Engineer: A phenylalanine sits on one of the target's helices, with a leucine and a tyrosine nearby, and our nanobody faces that patch. The target is a DUF6922 domain-containing protein from Bacteroidota.

Target sequence: MDLPIRKELFWDINAAELDPVKHRRLIIERVFSLGTLDELRVILQFYGKEIIREEIMKVGYLDPKTFSFVVSYLKIPKTKMTCYIRKQLRPQHWT

Starting nanobody: QVQLVESGGGSVQAGGSLRLSCAASGSTSSILAKAWFRQAPGKGREGVAVIFLGRTYYDAVKGRFTISQDNAKNTLYLQMNSLKPEDTAMYYCAASADPSVIFGIFRSKDYDYWGQGTQVTVSS

This is the structural model for those sequences.
């Protein structure tokens, strides 16, 4: 893979098979969850807003700060985010 | 719609410590980045420390300053240790609700909200 993203983020795939087009959803999900600031900038630049918007809406979990950034940067309604919908359906946690 | 008020500045001898506080009020839920900047007389504002996406970032003060926050109190902190005369400056709390800040977390132009500043003076 030609992107400057640590291969350690993809422990479940043979590095020779990792492809930025085929595995774009996995790459986007892993970098938003575990990536450095520089790696995040790389995928924002490489994929562009349209591709990232399309894939990130399908991700099952984002931490609250990343979620807020994504909704703001990509202008996605909260109700279109899978991770938001799944959180609304979860039982109430102990506070 | 966000107000920022700094406190904790003052005069200290070189090698000393200070802790700055920044109380935030208003519509803080939209804030994506929180930062400390400083400005010495006759110079531009320079970024010191940033909290962005739950992580901390530092410029020019490596290992001596620590940024932290208390979300329950809507307060941002800067712990300054091993102070040097070159740290003498007006220190500003800043916040951004603009997601473009991701590309310039230390650039003052990417921050929407600013406090009035608190003076730190380090004597030799």
């Amino acid at each position: 893979m030609d992107l400057p993203i640590r291969k350690e983020l993809f422990w479940d795939i043979n590095a020779a098979e990792l492809d930025p087009v085929k595995h774009r959803r996995l790459i986007i999900e892993r970098v938003f969850s575990l990536g450095t600031l520089d790696e995040l900038r790389v995928i924002l630049q490489f994929y562009g807003k349209e591709i990232i918007r399309e894939e990130i809406m399908k991700v099952g979990y984002l931490d609250p700060k990343t979620f807020s950034f994504v909704v703001s940067y990509l202008k996605i309604p909260k109700t279109k985010m899978t991770c938001y919908i799944r959180k609304q359906l979860r039982p109430q946690h102990w506070t | 719609q966000v107000q920022l008020v700094e406190s904790g500045g003052g005069s200290v001898q070189a090698g000393g410590s200070l802790r700055l506080s920044c109380a935030a009020s208003g519509s803080t839920s939209s804030i994506l980045a929180k930062a400390w900047f400083r400005q010495a007389p006759g110079k531009g504002r320079e970024g010191v420390a940033v909290i962005f996406l739950g992580r901390t970032y530092y410029d020019a003060v490596k290992g001596r300053f620590t940024i932290s926050q208390d979300n329950a109190k809507n307060t941002l902190y800067l712990q300054m240790n091993s102070l040097k005369p070159e740290d003498t400056a007006m220190y500003y709390c800043a916040a951004s609700a603009d997601p473009s800040v991701i590309f310039g977390i230390f650039r003052s132009k990417d921050y929407d909200y600013w406090g009035q500043g608190t003076q730190v003076t380090v004597s030799s």

How do they meet?

Analyst: Every structure and outcome here is computed, and none is measured. Numbering runs sequentially along each chain. That phenylalanine is the target's Phe69, and the binder's CDR2 and CDR3 loops cover it and the target's Leu37 and Tyr73, while CDR1 touches target Ser68. Each round changes the incumbent, the best binder so far.

Engineer: Should I expect Leu32→Ile to leave binding intact, or alter it?

Analyst: Alter it, and the prediction is far worse. In CDR1, leucine rests against the target's Ser68, whereas isoleucine loses that contact and only grazes Phe69. Branching next to the backbone may suit this spot poorly. The starting design stays.

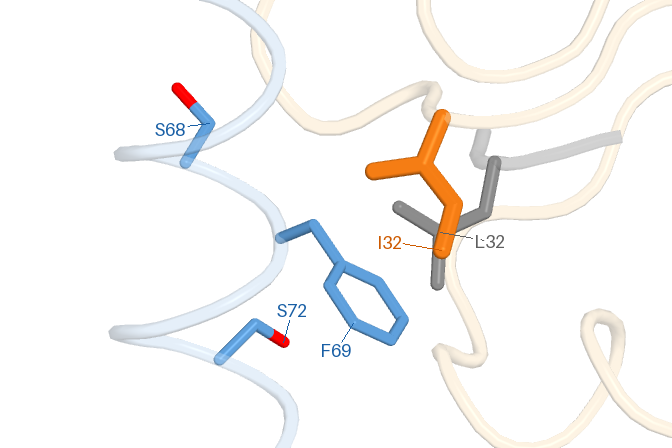
Leu32→Ile near target Ser68, Phe69 and Ser72, with the old side chain gray, the new one orange and target residues blue. The close-ups each come from a single predicted structure, whose polar contacts are dashed; only those that persist from model to model count as bonds in the text.

Engineer: Is the Phe52→Met version predicted to be a better binder than the incumbent?

Analyst: Yes, it is predicted to be better and takes over. This CDR2 position keeps its contacts with the target's Leu37 and Phe69, but its neighbours shift. Binder Leu32 gains target Ser72 and Tyr73, and binder Ser29's backbone hydrogen-bonds to Ser72, while the binder's Leu53 and Pro99 give up some packing. Flexible methionine may let the loops settle more comfortably than a rigid ring does.

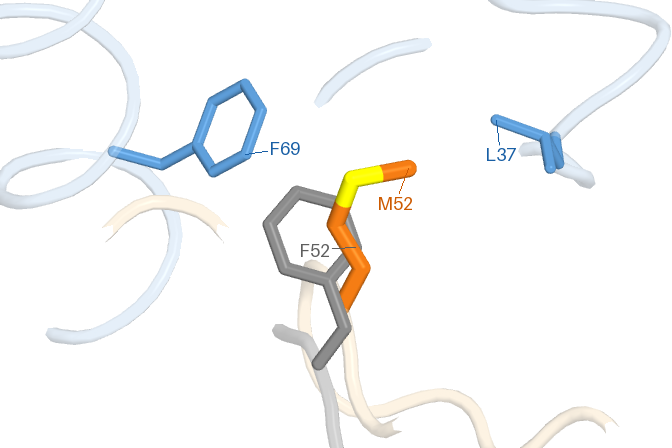
Phe52→Met beside target Leu37 and Phe69.

Engineer: I only have budget for improvements. Does Leu32→Phe/Tyr57→Gln/Ile105→Val qualify?

Analyst: It qualifies: predicted binding goes up, and all three carry forward. Phe32 lies along the target's Ser68, Phe69 and Ser72, trading Tyr73 for Ser68. In CDR2, Gln57 hydrogen-bonds to target Arg41, where tyrosine engaged Leu37. In CDR3, Val105 leaves Leu37 and only brushes Arg41. The pose also shifts, so binder Arg55 moves away from the like-charged target Arg6 and gains hydrogen bonds to the target backbone at Val31 and Phe32. No single change can take the credit.

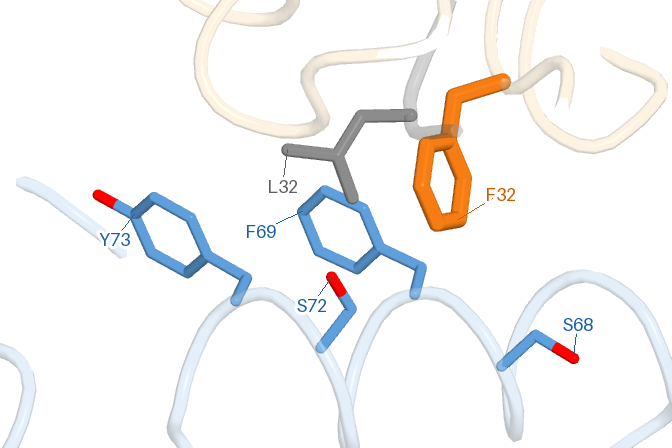
Leu32→Phe beside target Ser68, Phe69, Ser72 and Tyr73.

Engineer: Would you keep Phe32→Ile/Leu53→Gln/Arg55→Gly or drop it?

Analyst: Drop it; predicted binding suffers badly, and no reliable complex emerges. The binder gives up its CDR1 ring, the CDR2 leucine against target Lys65 and Phe69, and the arginine that bonds to the target backbone at Val31, Phe32 and Gly35. Any of those losses could matter.

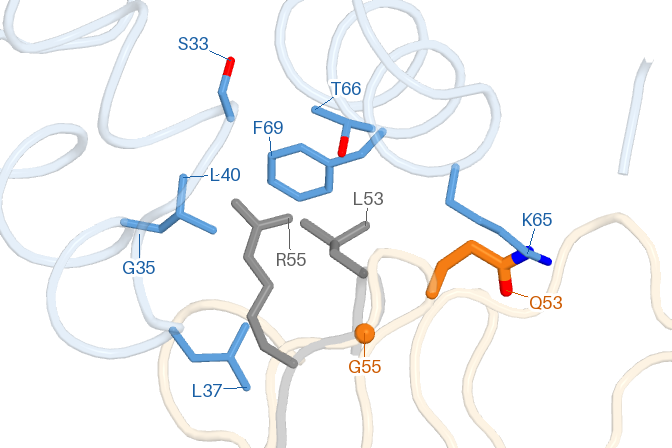
Arg55→Gly and Leu53→Gln overlaid on the incumbent's pose, near target Gly35, Leu37, Lys65 and Phe69.

Engineer: Is Val50→Pro/Leu53→Gly/Ile102→Met worth synthesizing if my goal is tighter predicted binding?

Analyst: No, it is predicted to bind far worse, and its placement is uncertain. Binder Val50 has no consistent target contact, but proline could distort the strand leading into CDR2. Glycine removes Leu53's packing, and methionine replaces the CDR3 isoleucine nestled against target Leu40, Leu44 and Phe69.

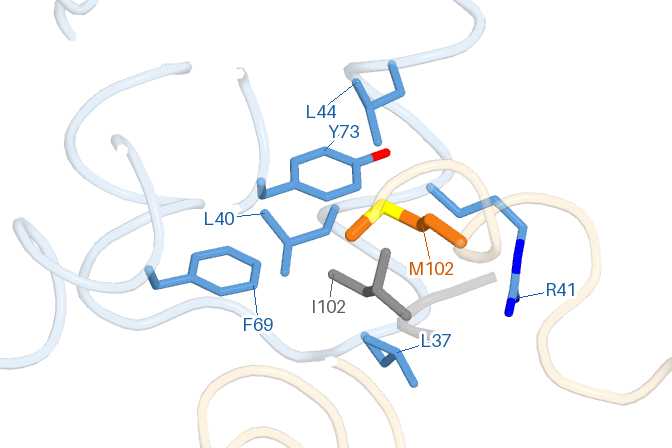
Ile102→Met among target Leu40, Arg41, Leu44 and Phe69.

Engineer: Would Leu53→Glu/Arg55→Val/Ile102→Met hurt how the binder sticks?

Analyst: Yes, it is predicted to hurt greatly, leaving no dependable pose. Glutamate would put a charge beside the target's Phe69, and valine's side chain cannot donate arginine's hydrogen bonds. With those two present, I cannot judge the methionine.

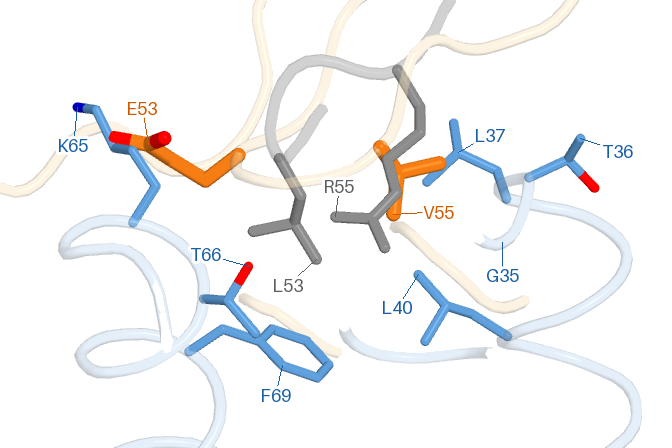
Arg55→Val and Leu53→Glu overlaid on the incumbent's pose, near target Gly35, Leu37, Lys65 and Phe69.

Engineer: Does Val50→Pro/Pro99→Leu/Ser100→Arg leave binding as it is?

Analyst: No, the prediction is much worse, with no settled docking. In CDR3, Pro99 sits against the target's Phe69, Ser72 and Tyr73, and Ser100 skims Tyr73. Larger side chains might crowd that helix, though the proline at 50 could also be responsible.

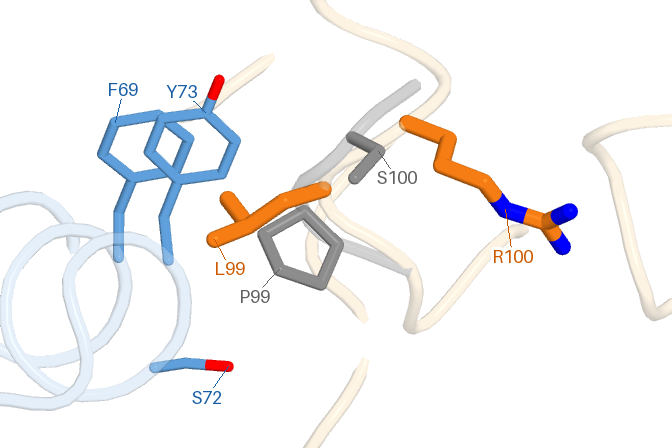
Pro99→Leu and Ser100→Arg overlaid on the incumbent's pose, near target Phe69, Ser72 and Tyr73.

Engineer: Does Pro99→Asn/Ile102→Thr/Phe103→Gly beat the incumbent?

Analyst: No, it is modelled as a far poorer binder with no trustworthy pose. Two nonpolar CDR3 residues turn polar, and the ring covering target Arg41, Leu44, Gln45 and Tyr73 disappears. Presumably too little greasy surface remains for this patch.

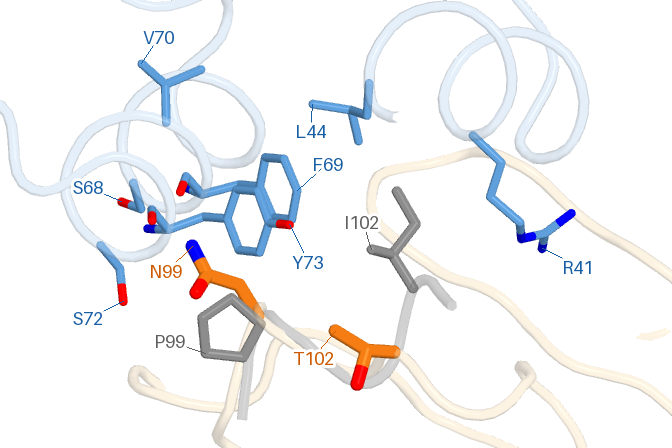
Pro99→Asn and Ile102→Thr overlaid on the incumbent's pose, near target Arg41, Leu44, Phe69 and Tyr73.

Engineer: Does Met52→Asn/Leu53→Trp/Phe103→Ile earn a place in my budget?

Analyst: It doesn't; computed binding falls steeply and the arrangement is unresolved. Polar asparagine replaces the methionine on target Leu37 and Phe69, tryptophan adds bulk by Lys65, and CDR3 loses its ring against Tyr73. Each is a plausible cause.

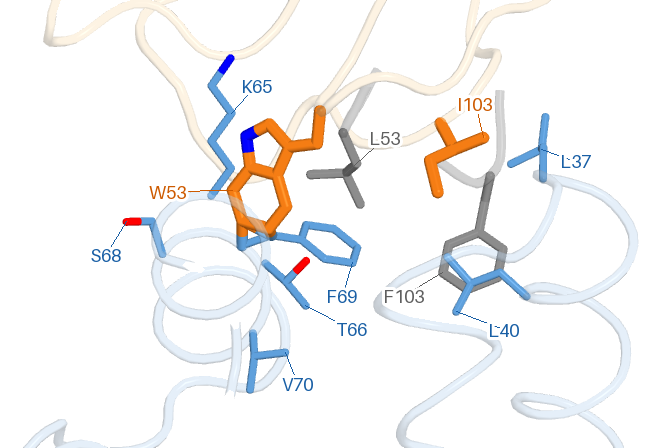
Leu53→Trp and Phe103→Ile, with target Leu37, Leu40, Lys65 and Phe69.

Engineer: Keep or drop Met52→Leu/Arg55→Lys/Phe103→Glu?

Analyst: Either way; predicted binding hardly shifts, so the incumbent stays. Leu52 holds the target's Leu37 but loses Phe69. Lys55 preserves arginine's hydrogen bonds to the target backbone. Glu103 gives up much of the ring's packing, but forms a salt bridge with target Lys49 and a hydrogen bond to Tyr73. These gains and losses may cancel.

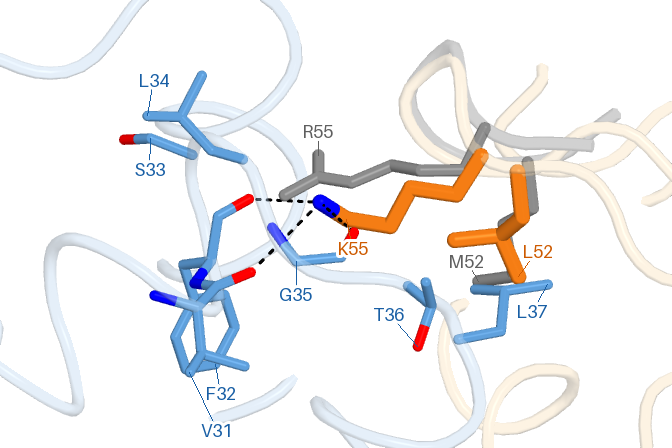
Arg55→Lys and Met52→Leu near target Val31, Phe32, Gly35 and Leu37.

Engineer: Is Pro99→Asp worth making?

Analyst: No, it is expected to bind much worse. Aspartate keeps only the target's Tyr73, losing Phe69 and Ser72. The effect spreads: binder Phe32 comes off Ser68 and Ser72, and Met52 comes off Phe69. A charge probably sits badly against these rings, and proline may also brace the loop.

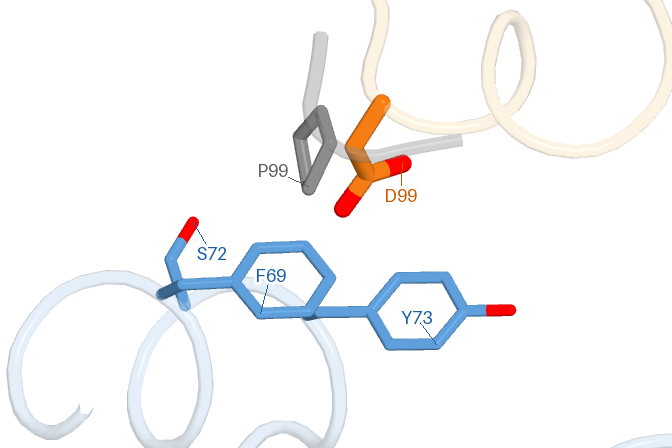
Pro99→Asp beside target Phe69, Ser72 and Tyr73.

Engineer: Would Ser29→Leu/Asp110→Tyr/Asp112→Gln weaken the grip?

Analyst: No, it is expected to help, and it becomes the incumbent. None of the old residues touches the target consistently. Leu29 in CDR1 now just reaches target Ser68, while Tyr110 and Gln112 in CDR3 still have no stable contact. The binder sheds two negative charges, but the contacts do not explain the gain.

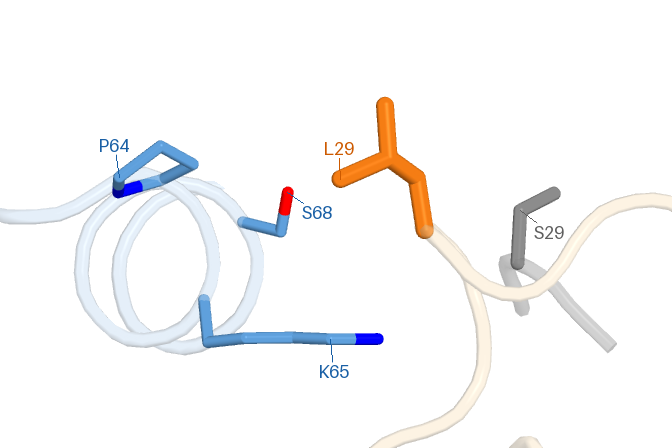
Ser29→Leu near target Pro64, Lys65 and Ser68.

Engineer: What should I expect from Leu29→Ser/Gln57→Tyr/Ile102→Phe?

Analyst: A large predicted decline, with no credible pose. The reversions remove a light touch on target Ser68 and the glutamine's bond to Arg41, while a ring replaces the isoleucine against Leu44 and Phe69. Ser29 and Tyr57 both appear in earlier designs that dock, so I suspect the ring, though it is not isolated.

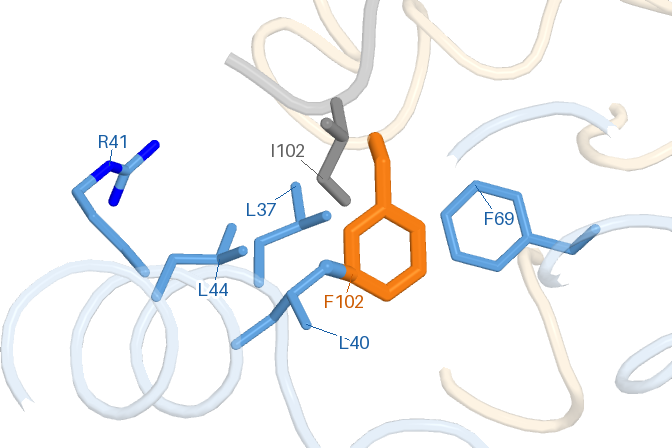
Ile102→Phe among target Leu37, Leu40, Arg41, Leu44 and Phe69.

Engineer: Is Met52→Val an improvement on the incumbent?

Analyst: No, it is predicted to be poorer. Valine still touches the target's Leu37 but seems too short to reach Phe69. Elsewhere, binder Arg55, Ile102 and Phe103 lose their packing on target Thr36, Leu44 and Gln45, respectively.

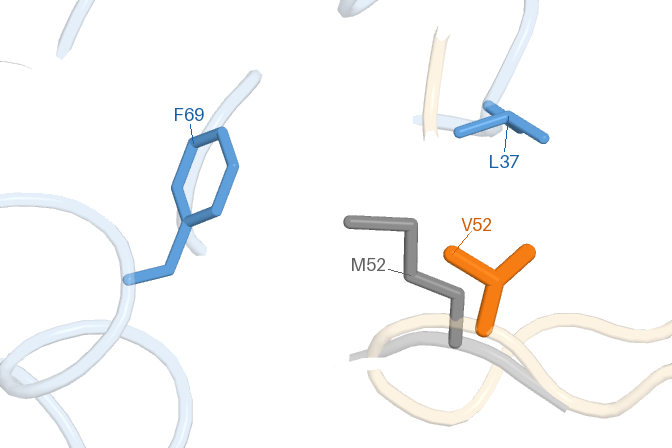
Met52→Val beside target Leu37 and Phe69.

Engineer: On an improvements-only budget, does Ile102→Tyr qualify?

Analyst: It doesn't; modelled binding drops sharply and the binder finds no convincing position. Isoleucine fits against the target's Leu44 and Phe69, with its backbone hydrogen-bonded to Arg41. Tyrosine is probably too bulky for that space, and it brings a hydroxyl into nonpolar surroundings.

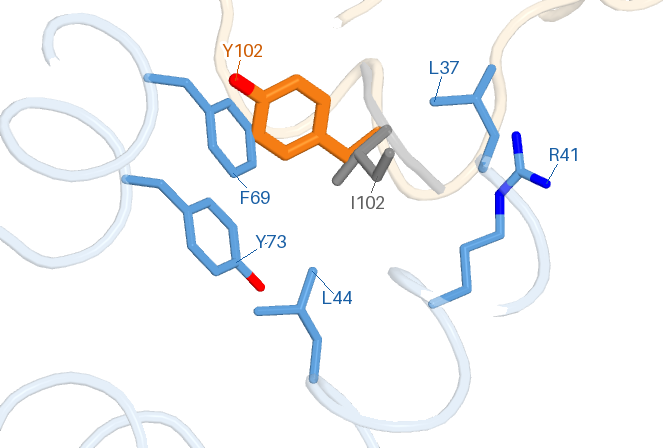
Ile102→Tyr overlaid on the incumbent's pose, near target Arg41, Leu44 and Phe69.

Engineer: And would you keep Ile102→Arg?

Analyst: Drop it; the prediction is far worse, again without a reliable pose. A long, positive side chain would replace isoleucine's nonpolar packing, right beside the target's own Arg41. Burying that charge is probably costly.

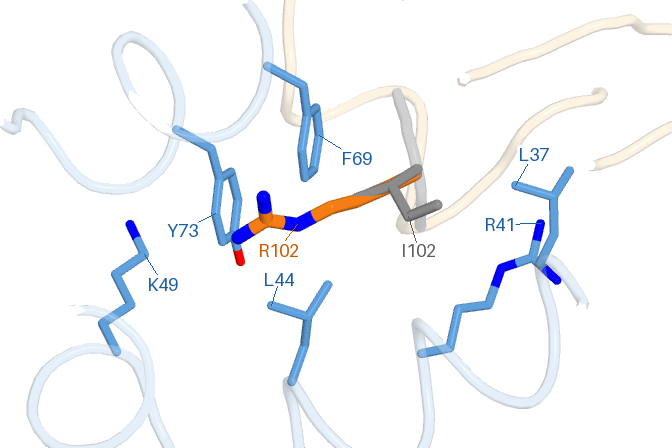
Ile102→Arg overlaid on the incumbent's pose, near target Arg41, Leu44, Lys49 and Phe69.

Engineer: Which design comes out best?

Analyst: The one carrying Ser29→Leu/Leu32→Phe/Phe52→Met/Tyr57→Gln/Ile105→Val/Asp110→Tyr/Asp112→Gln. It is predicted to bind far better than the start, with a confidently modelled interface.

Final nanobody: QVQLVESGGGSVQAGGSLRLSCAASGSTLSIFAKAWFRQAPGKGREGVAVIMLGRTQYDAVKGRFTISQDNAKNTLYLQMNSLKPEDTAMYYCAASADPSVIFGVFRSKYYQYWGQGTQVTVSS

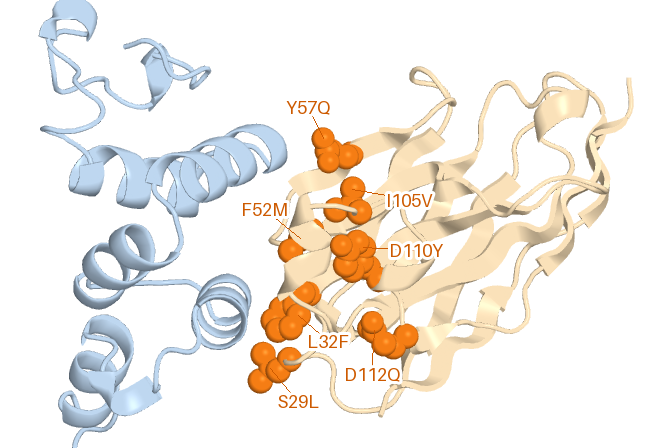
The final complex, with the target pale blue, the binder pale orange and side chains that differ from the start as orange spheres.

Engineer: So what does this target want from a binder?

Analyst: The predictions favor nonpolar side chains surrounding the target's Phe69: binder Phe32, Met52, Leu53, Pro99 and Ile102. Single changes give the clearest evidence, supporting flexible methionine over phenylalanine or valine at 52, proline over aspartate at 99, and isoleucine over tyrosine or arginine at 102.

Around that core, they favor a long, positive hydrogen-bond donor at binder 55 for the target's backbone, and a glutamine at 57 facing target Arg41, though neither is varied alone. Phenylalanine at 103 covers target Leu44 and Tyr73, and glutamate reaching Lys49 may be an alternative. They argue against isoleucine at 32, charge at 99 or 102, a bulky ring at 102, and stripping several nonpolar contacts at once.